# Designing a minibinder against cofilin

The binder covers a patch of the actin-binding protein cofilin made up of one helix, the loop leading into it, the N-terminal segment and neighbouring turns. The helix offers tyrosine and methionine side chains, while lysine, arginine and acidic residues lie around it.

Cofilin, the target: MAQSGVSVAPECIQAFNELKLGKSIKWIIYKISDDYKEIVVEETSTVADYSKFREKLLSAKSKNKRGEEGMGGRYAVYDYEYDAPGGEGKRSKITFISWVPDDAPQYPRMMYSTSKDALKRALNGLAADIQANDPDDIEQDSVMQRVSKGR

The starting binder, a helical protein of 91 residues: SQLYIIYKMYELIMHADFKRPESFFNLLERALADLIEVSKSEEVKKELEKLLKEAEKGYDRVKAGEKLSDEEYENFKKRFDYLYKKVMKEQ

Predicted complex (target, then binder):
């Protein structure tokens, strides 16, 4: 059982397998449901547009008990494809991002931090795991630098 | 589990620095609601509900721009701590 008690919806695994095995989608954004019971797929994209992906994370919202929106966290998977040096082949590093902005309210920050491992355990074959707390942490160059170091 | 999350909220309410005062009340309201759900005493539930209503009013005050005193925040924390401990003894 996850420390938080949050479960992982089957669609989360299905979307990940489509990205990893099917190669039809390029990124996935996950959220914890508004009732904080389940991790679900919020959005997928077939387009490798990192700028658009980053803007969706930056605009993420979570609801308080009154239903009012505030800054929120998300989880995401991005399939980083690049040209291998010295070769013509394409390579892929499937990267997990935990977006837990420092400026978000305490409750969503706590729930995303305590539920992360449940989702990661369900997603087999991640090449990298990025913890992001500030907008600079999800700049494309910053993520690529951390991914290229083999972390 | 719900009890683990209640414990984590208790630690934050008692010890964290809240950048925005409404965040303190949002968390206090969630913690009180969860304590009401798990409490086995109707008397304690009534005390929790009273504090929850006061926390909701506190939220409205700070959202409207009022600055509460340190003494008012300490009063909320002391009352919450007392009720939290009563509920956790039941478990």
């Amino acid at each position: 059982m996850a420390q938080s008690g949050v479960s992982v919806a089957p669609e989360c695994i299905q979307a990940f397998n489509e990205l990893k095995l099917g190669k039809s989608i390029k990124w996935i954004i996950y959220k914890i449901s508004d009732d904080y019971k389940e991790i679900v797929v919020e959005e997928t994209s077939t387009v490798a547009d990192y700028s658009k992906f980053r803007e969706k994370l930056l605009s993420a919202k979570s609801k308080n008990k009154r239903g009012e929106e505030g800054m929120g966290g998300r989880y995401a998977v991005y399939d980083y494809e690049y040209d291998a040096p010295g070769g013509e082949g394409k390579r892929s590093k499937i990267t997990f991002i935990s977006w837990v902005p420092d400026d978000a309210p305490q409750y969503p920050r706590m729930m995303y931090s305590t539920s992360k491992d449940a989702l990661k355990r369900a997603l087999n074959g991640l090449a990298a795991d990025i913890q992001a707390n500030d907008p600079d942490d999800i700049e494309q160059d910053s993520v690529m630098q951390r991914v290229s170091k083999g972390r | 589990s719900q009890l683990y999350i209640i414990y984590k909220m208790y630690e934050l309410i008692m010890h964290a620095d809240f950048k925005r005062p409404e965040s303190f009340f949002n968390l206090l309201e969630r913690a009180l609601a969860d304590l009401i759900e798990v409490s086995k005493s109707e008397e304690v539930k009534k005390e929790l509900e009273k504090l929850l209503k006061e926390a909701e009013k506190g939220y409205d005050r700070v959202k409207a721009g009022e600055k509460l005193s340190d003494e008012e925040y300490e009063n909320f924390k002391k009352r919450f701590d007392y009720l939290y401990k009563k509920v956790m003894k039941e478990q």

All structures and outcomes here are computed rather than measured, so real binding may differ. Each round places mutations in the template, the best binder so far, and compares the result with it.

## Round 1: F18Y/N26A/L27F

The binder's loop residue Phe18 rests on cofilin's Gln106, while Asn26 and Leu27 in its second helix touch cofilin's Asn64 and Tyr107. What happens with tyrosine, alanine and phenylalanine in their places?

Prediction: The variant binds far worse. The model cannot place it reliably on cofilin, so there are no new contacts to interpret, and no single mutation can be blamed.

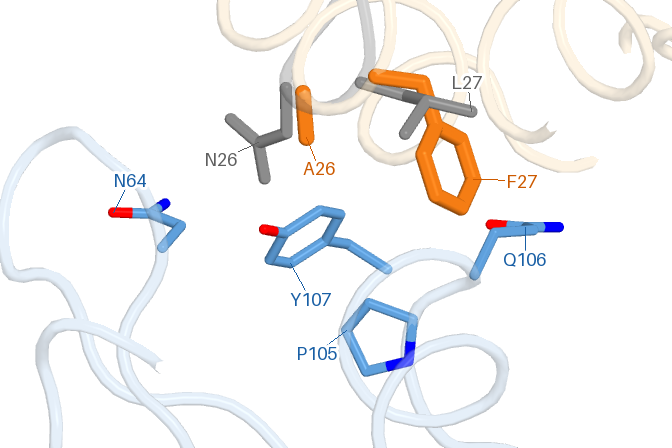
L27F and N26A near cofilin's Asn64, Pro105, Gln106 and Tyr107, with the variant overlaid on the template's pose (old side chains gray, new ones orange, target residues blue). These views use one predicted model apiece and draw its polar contacts as dashes; the text goes by what most predictions agree on, which may be fewer bonds.

## Round 2: Y4K/F18W/R30W

In the binder, Tyr4 touches cofilin's Gln3, and Phe18 its Gln106. Arg30 lies against the target's Tyr36, Lys65 and Tyr107 and hydrogen-bonds to the Lys63 backbone. How do a lysine and two tryptophans fare?

Prediction: The modelled interface deteriorates. Trp30 keeps the packing and adds Asn64, but lacks the hydrogen bond. Lys4 only grazes the target and Trp18 finds no stable partner, so the cost could come from any of these positions.

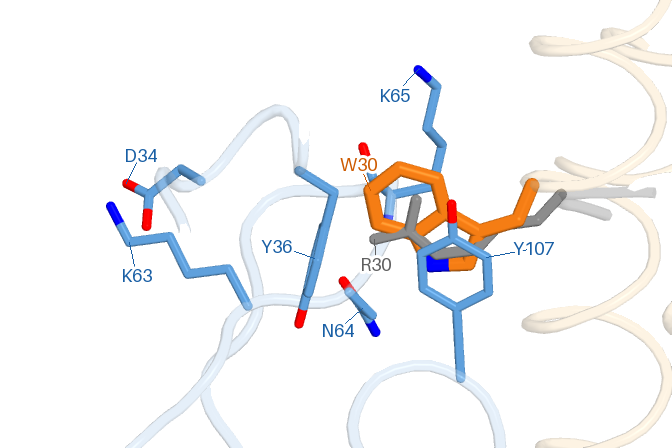
R30W among cofilin's Tyr36, Lys63, Asn64, Lys65 and Tyr107.

## Round 3: I5K/K19L/R30F

Ile5, in the binder's first helix, packs against cofilin's Ser4, Met110 and Met111, and the loop residue Lys19 pairs with cofilin's Asp103. What follows if they become lysine and leucine, with phenylalanine replacing Arg30 beside the target's tyrosines?

Prediction: This design is expected to bind worse. Lys5 retains only Met111, Leu19 trades the salt bridge for contact with Gln106, and Phe30 packs much as tryptophan did. Placing a charge beside methionine and removing an ion pair are both plausible costs.

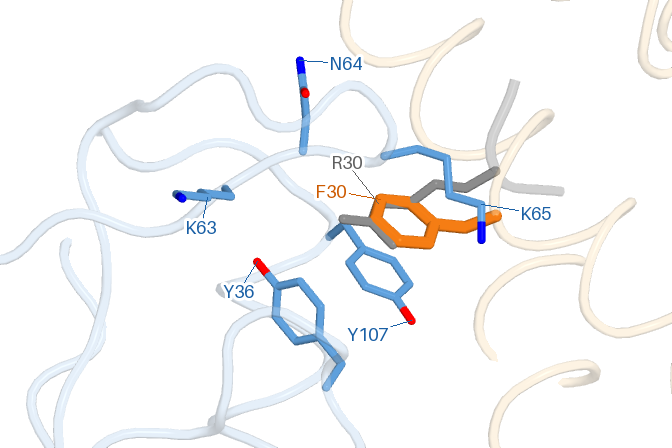
R30F with cofilin's Tyr36, Lys63, Asn64, Lys65 and Tyr107.

## Round 4: A33D/E71K

The binder's Ala33 touches cofilin's Lys65, whereas Glu71, in the fourth helix, has no lasting target contact. What comes of adding an acid at the first site and reversing the charge at the second?

Prediction: Modelled binding gets worse. Asp33 does form a salt bridge with Lys65, and Lys71 stays off the target, but the binder's Phe18 loses Gln106. These contacts do not clearly explain the decline.

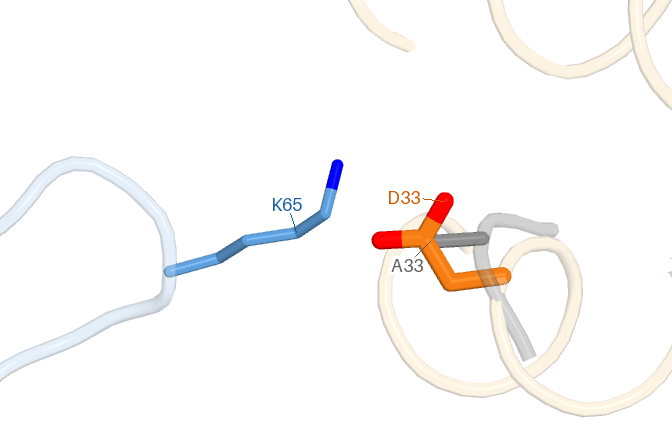
A33D beside cofilin's Lys65.

## Round 5: L27V

The binder's Leu27 packs against cofilin's Tyr107. What does the shorter, branched valine do here?

Prediction: The modelled interface improves, and L27V enters the template. Val27 still touches Tyr107. Elsewhere, the binder's Leu12 gains Gln106 and its Arg20 bonds to the Ala104 backbone, although Arg30 releases Lys63. The smaller side chain may let the binder settle more comfortably against cofilin's helix.

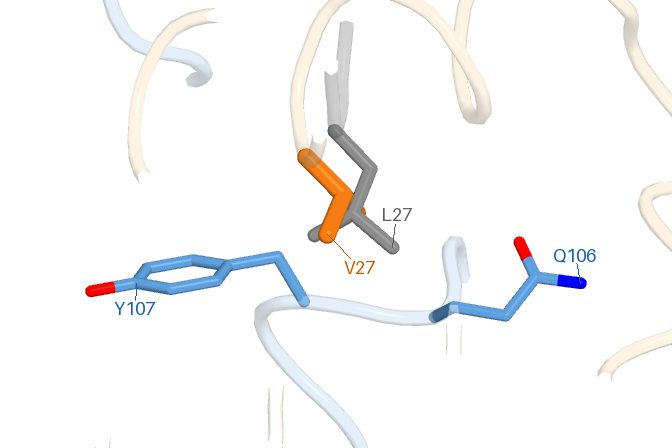
L27V next to cofilin's Gln106 and Tyr107.

## Round 6: M9Q/E29M

The binder's Met9 lies on cofilin's Tyr107 and Met110, and its Glu29 forms a salt bridge with cofilin's Arg66. What if the first becomes polar and the second nonpolar?

Prediction: The variant is predicted to bind worse. It adopts a different pose, with Gln9 against cofilin's Gln14 and Met29 making no consistent contact. Glutamine may suit the original hydrophobic patch poorly, but the two mutations cannot be separated.

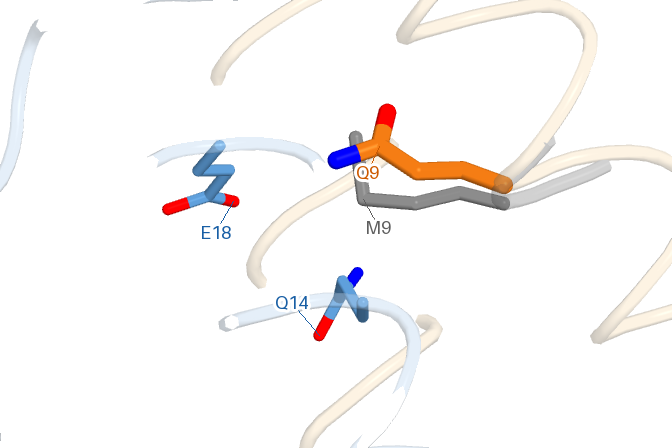
M9Q near cofilin's Gln14 and Glu18, with the old binder overlaid on the new pose.

## Round 7: Q2R/S23E/R30H

The binder's Gln2 has no regular partner, Ser23 brushes cofilin's Pro105, and Arg30 packs among cofilin's Tyr36, Lys65 and Tyr107. How do arginine, glutamate and histidine compare?

Prediction: Better binding is expected, and all three mutations are carried forward. Arg2 hydrogen-bonds to the backbones of cofilin's Gly5 and Tyr36 and touches Lys37. Glu23 rests on Pro105 and bonds to the Gln106 backbone. His30 preserves the old packing and adds a hydrogen bond to Tyr107. These polar links probably help fix the pose, though this round cannot divide the credit.

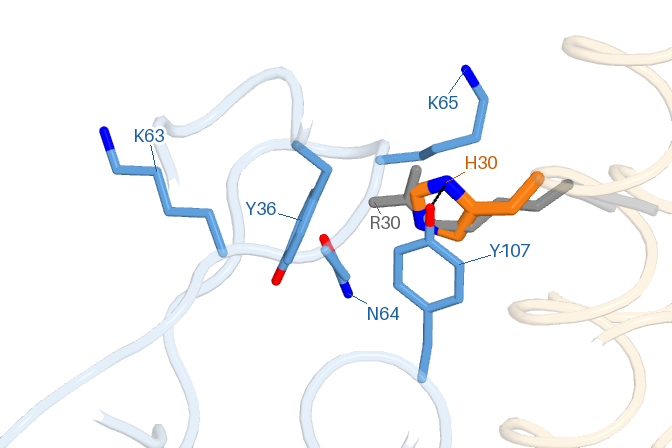
R30H amid cofilin's Tyr36, Lys63, Asn64, Lys65 and Tyr107.

## Round 8: E23I

The binder's Glu23 touches cofilin's Pro105 and hydrogen-bonds to the Gln106 backbone. What is the effect of isoleucine at this position?

Prediction: The modelled interface deteriorates sharply. Ile23 hardly reaches Gln106 and loses both interactions, while the binder's Arg2 slips off Gly5. A carboxylate can accept a hydrogen bond from a backbone NH at the start of a helix. Isoleucine cannot, which likely explains much of the loss.

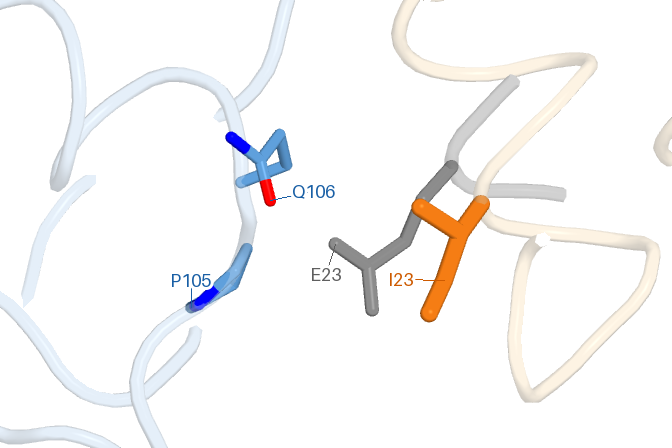
E23I by cofilin's Pro105 and Gln106.

## Round 9: M9F

The binder's Met9 sits against cofilin's Tyr107 and Met110. How does an aromatic ring fare there?

Prediction: Computed binding is far worse. Phe9 keeps both partners and adds Met111, but the binder's His30 loses its bond to Tyr107 and Glu29 leaves Lys65. The rigid ring may be too bulky and shift the neighbouring helix. Touching more of the target need not mean fitting it better.

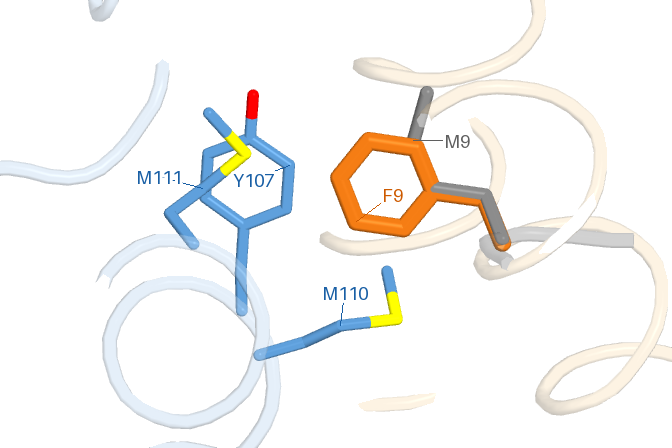
M9F against cofilin's Tyr107, Met110 and Met111.

## Round 10: R2Q/V27L

The binder's Arg2 bonds to the backbones of cofilin's Gly5 and Tyr36, and Val27 touches its Tyr107. What happens when both revert to their starting residues?

Prediction: The design is expected to bind much worse. Gln2 merely skims Ser4. Leu27 still meets Tyr107, but the binder's Glu23 loses its bond to Gln106. This fits both the earlier preference for valine and a role for arginine's long reach.

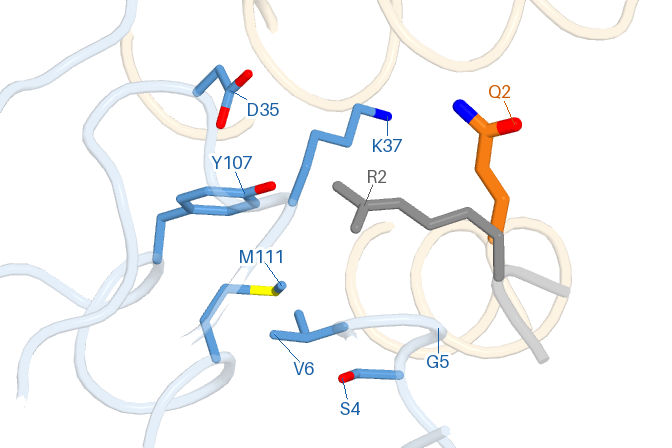
R2Q near cofilin's Ser4, Gly5, Val6, Asp35 and Lys37.

## Round 11: M9A/E47L

The binder's Met9 contacts cofilin's Tyr107 and Met110, while Glu47, in the third helix, has no steady partner on the target. What do alanine and leucine bring?

Prediction: The modelled interface improves, and both mutations join the template. Ala9 touches only Met110, Leu47 stays off the target, and the binder's His30 loses its bond to Tyr107. The contacts offer no obvious explanation. Alanine might relieve crowding, or leucine might stabilize the binder's own helix.

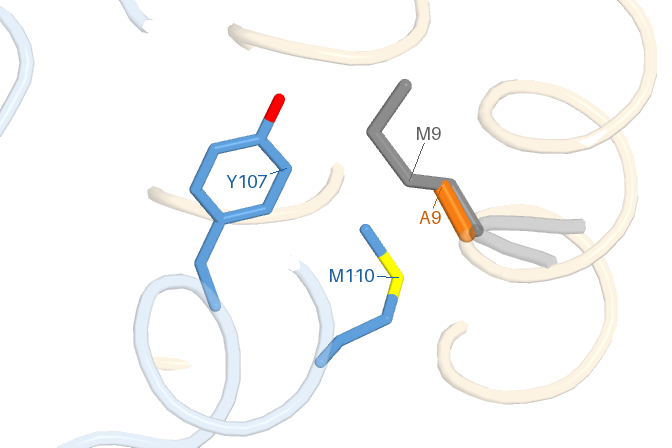
M9A beside cofilin's Tyr107 and Met110.

## Round 12: A9M/H30Y/Y59W

In the binder, Ala9 touches cofilin's Met110, and His30 its Tyr36, Lys65 and Tyr107. Tyr59, in the third helix, packs on the target's Arg66 and hydrogen-bonds to Asn64 and Glu68. What results from enlarging all three?

Prediction: Modelled binding is about the same, and the template stands. Met9 regains Tyr107, and Tyr30 bonds to the Lys65 backbone. Trp59 lies along Asn64, Lys65 and Arg66 without tyrosine's hydrogen bonds, and the binder's Glu29 loses its salt bridge. Gains and losses may cancel.

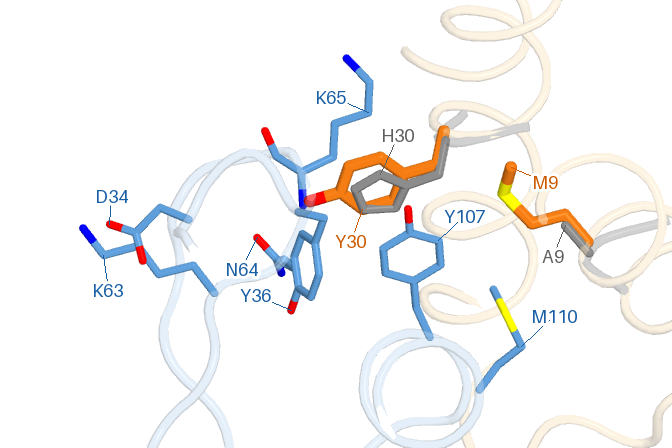
H30Y and A9M with cofilin's Tyr36, Asn64, Lys65, Tyr107 and Met110.

## Round 13: E29V

The binder's Glu29 rests on cofilin's Lys65 and pairs with its Arg66. How does uncharged valine compare?

Prediction: The modelled interface holds level, so Glu29 stays. Val29 keeps Lys65 but cannot form the salt bridge. That pairing appears dispensable, perhaps because the binder's Asp60 also engages Arg66.

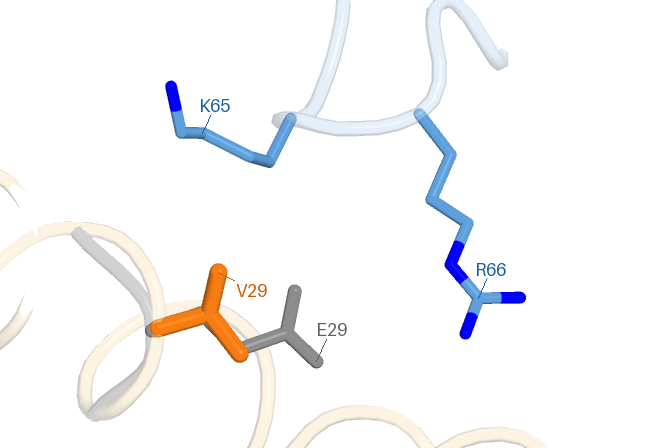
E29V next to cofilin's Lys65 and Arg66.

## Round 14: Y4R/E23A/E29D

The binder's Tyr4 now lies on cofilin's Thr114. Glu23 engages the target's Pro105 and Gln106, and Glu29 its Lys65 and Arg66. What follows with arginine, alanine and aspartate?

Prediction: The variant is predicted to bind far worse. Each new side chain makes only glancing contact, and the binder's Leu12 and Phe18 both leave Gln106. Given round 8, losing Glu23 is a likely cause, although the other mutations may contribute.

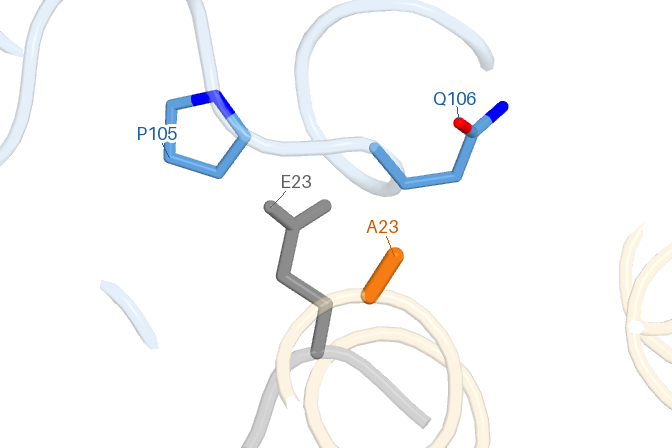
E23A by cofilin's Pro105 and Gln106.

## Round 15: A33Y/E72T

The binder's Ala33 now barely reaches cofilin's Lys65, and Glu72, in the fourth helix, makes no persistent target contact. What do tyrosine and threonine change?

Prediction: Expected binding hardly moves, and neither mutation is kept. Tyr33 packs on Lys65 and Thr72 stays clear of cofilin, while the binder's Tyr59 loses its bond to Asn64. This edge seems to accommodate a ring without clear benefit.

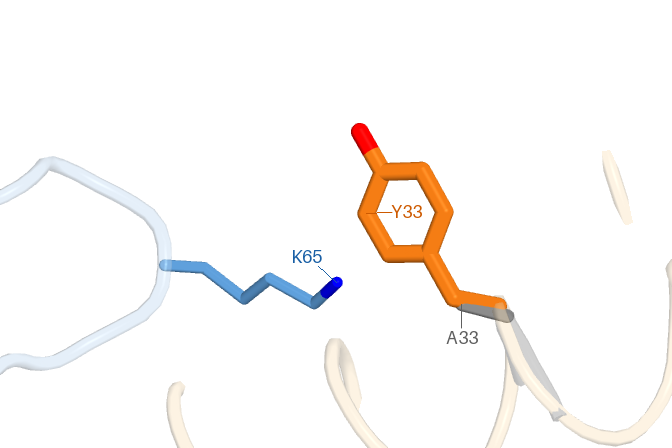
A33Y beside cofilin's Lys65.

## The final design

The best binder comes from round 11 and carries Q2R/M9A/S23E/L27V/R30H/E47L. It is predicted to bind far better than the start, with a confidently modelled interface.

Its sequence: SRLYIIYKAYELIMHADFKRPEEFFNVLEHALADLIEVSKSEEVKKLLEKLLKEAEKGYDRVKAGEKLSDEEYENFKKRFDYLYKKVMKEQ

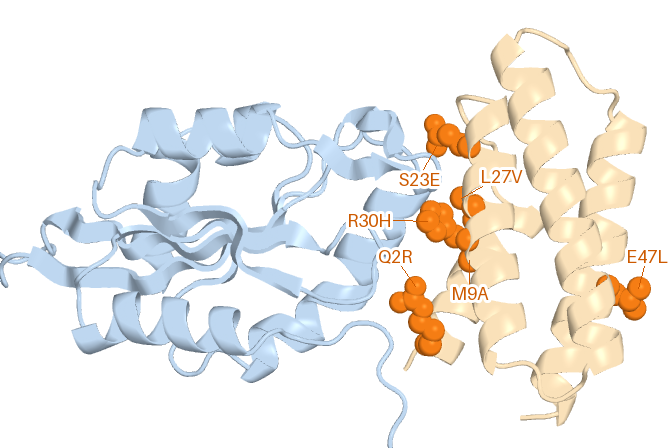
The final complex, with cofilin pale blue, the binder pale orange and side chains that differ from the start as orange spheres.

## What cofilin asks of a binder

The predictions favor modestly sized nonpolar side chains against cofilin's helix: binder Val27 on Tyr107, Ala9 and Leu12 on Met110, and Ile5 on Met111. At position 9, methionine is workable but phenylalanine is best avoided.

Around this core, they favor polar groups that reach the target's backbone. The clearest case is binder Glu23, bonded to Gln106, and both designs that made it nonpolar fared much worse. Binder Arg2, reaching Gly5 and Tyr36, also looks valuable, though it was never changed alone. Histidine suits position 30 beside cofilin's tyrosines, and tyrosine was tolerated there in combination.

Binder Tyr59 and Asp60 hold the target's turn around Arg66, while nearby positions 29 and 33 seem more permissive. The predictions give little reason to add bulk or salt bridges for their own sake, especially where doing so might disturb the contacts around cofilin's Gln106 and Tyr107.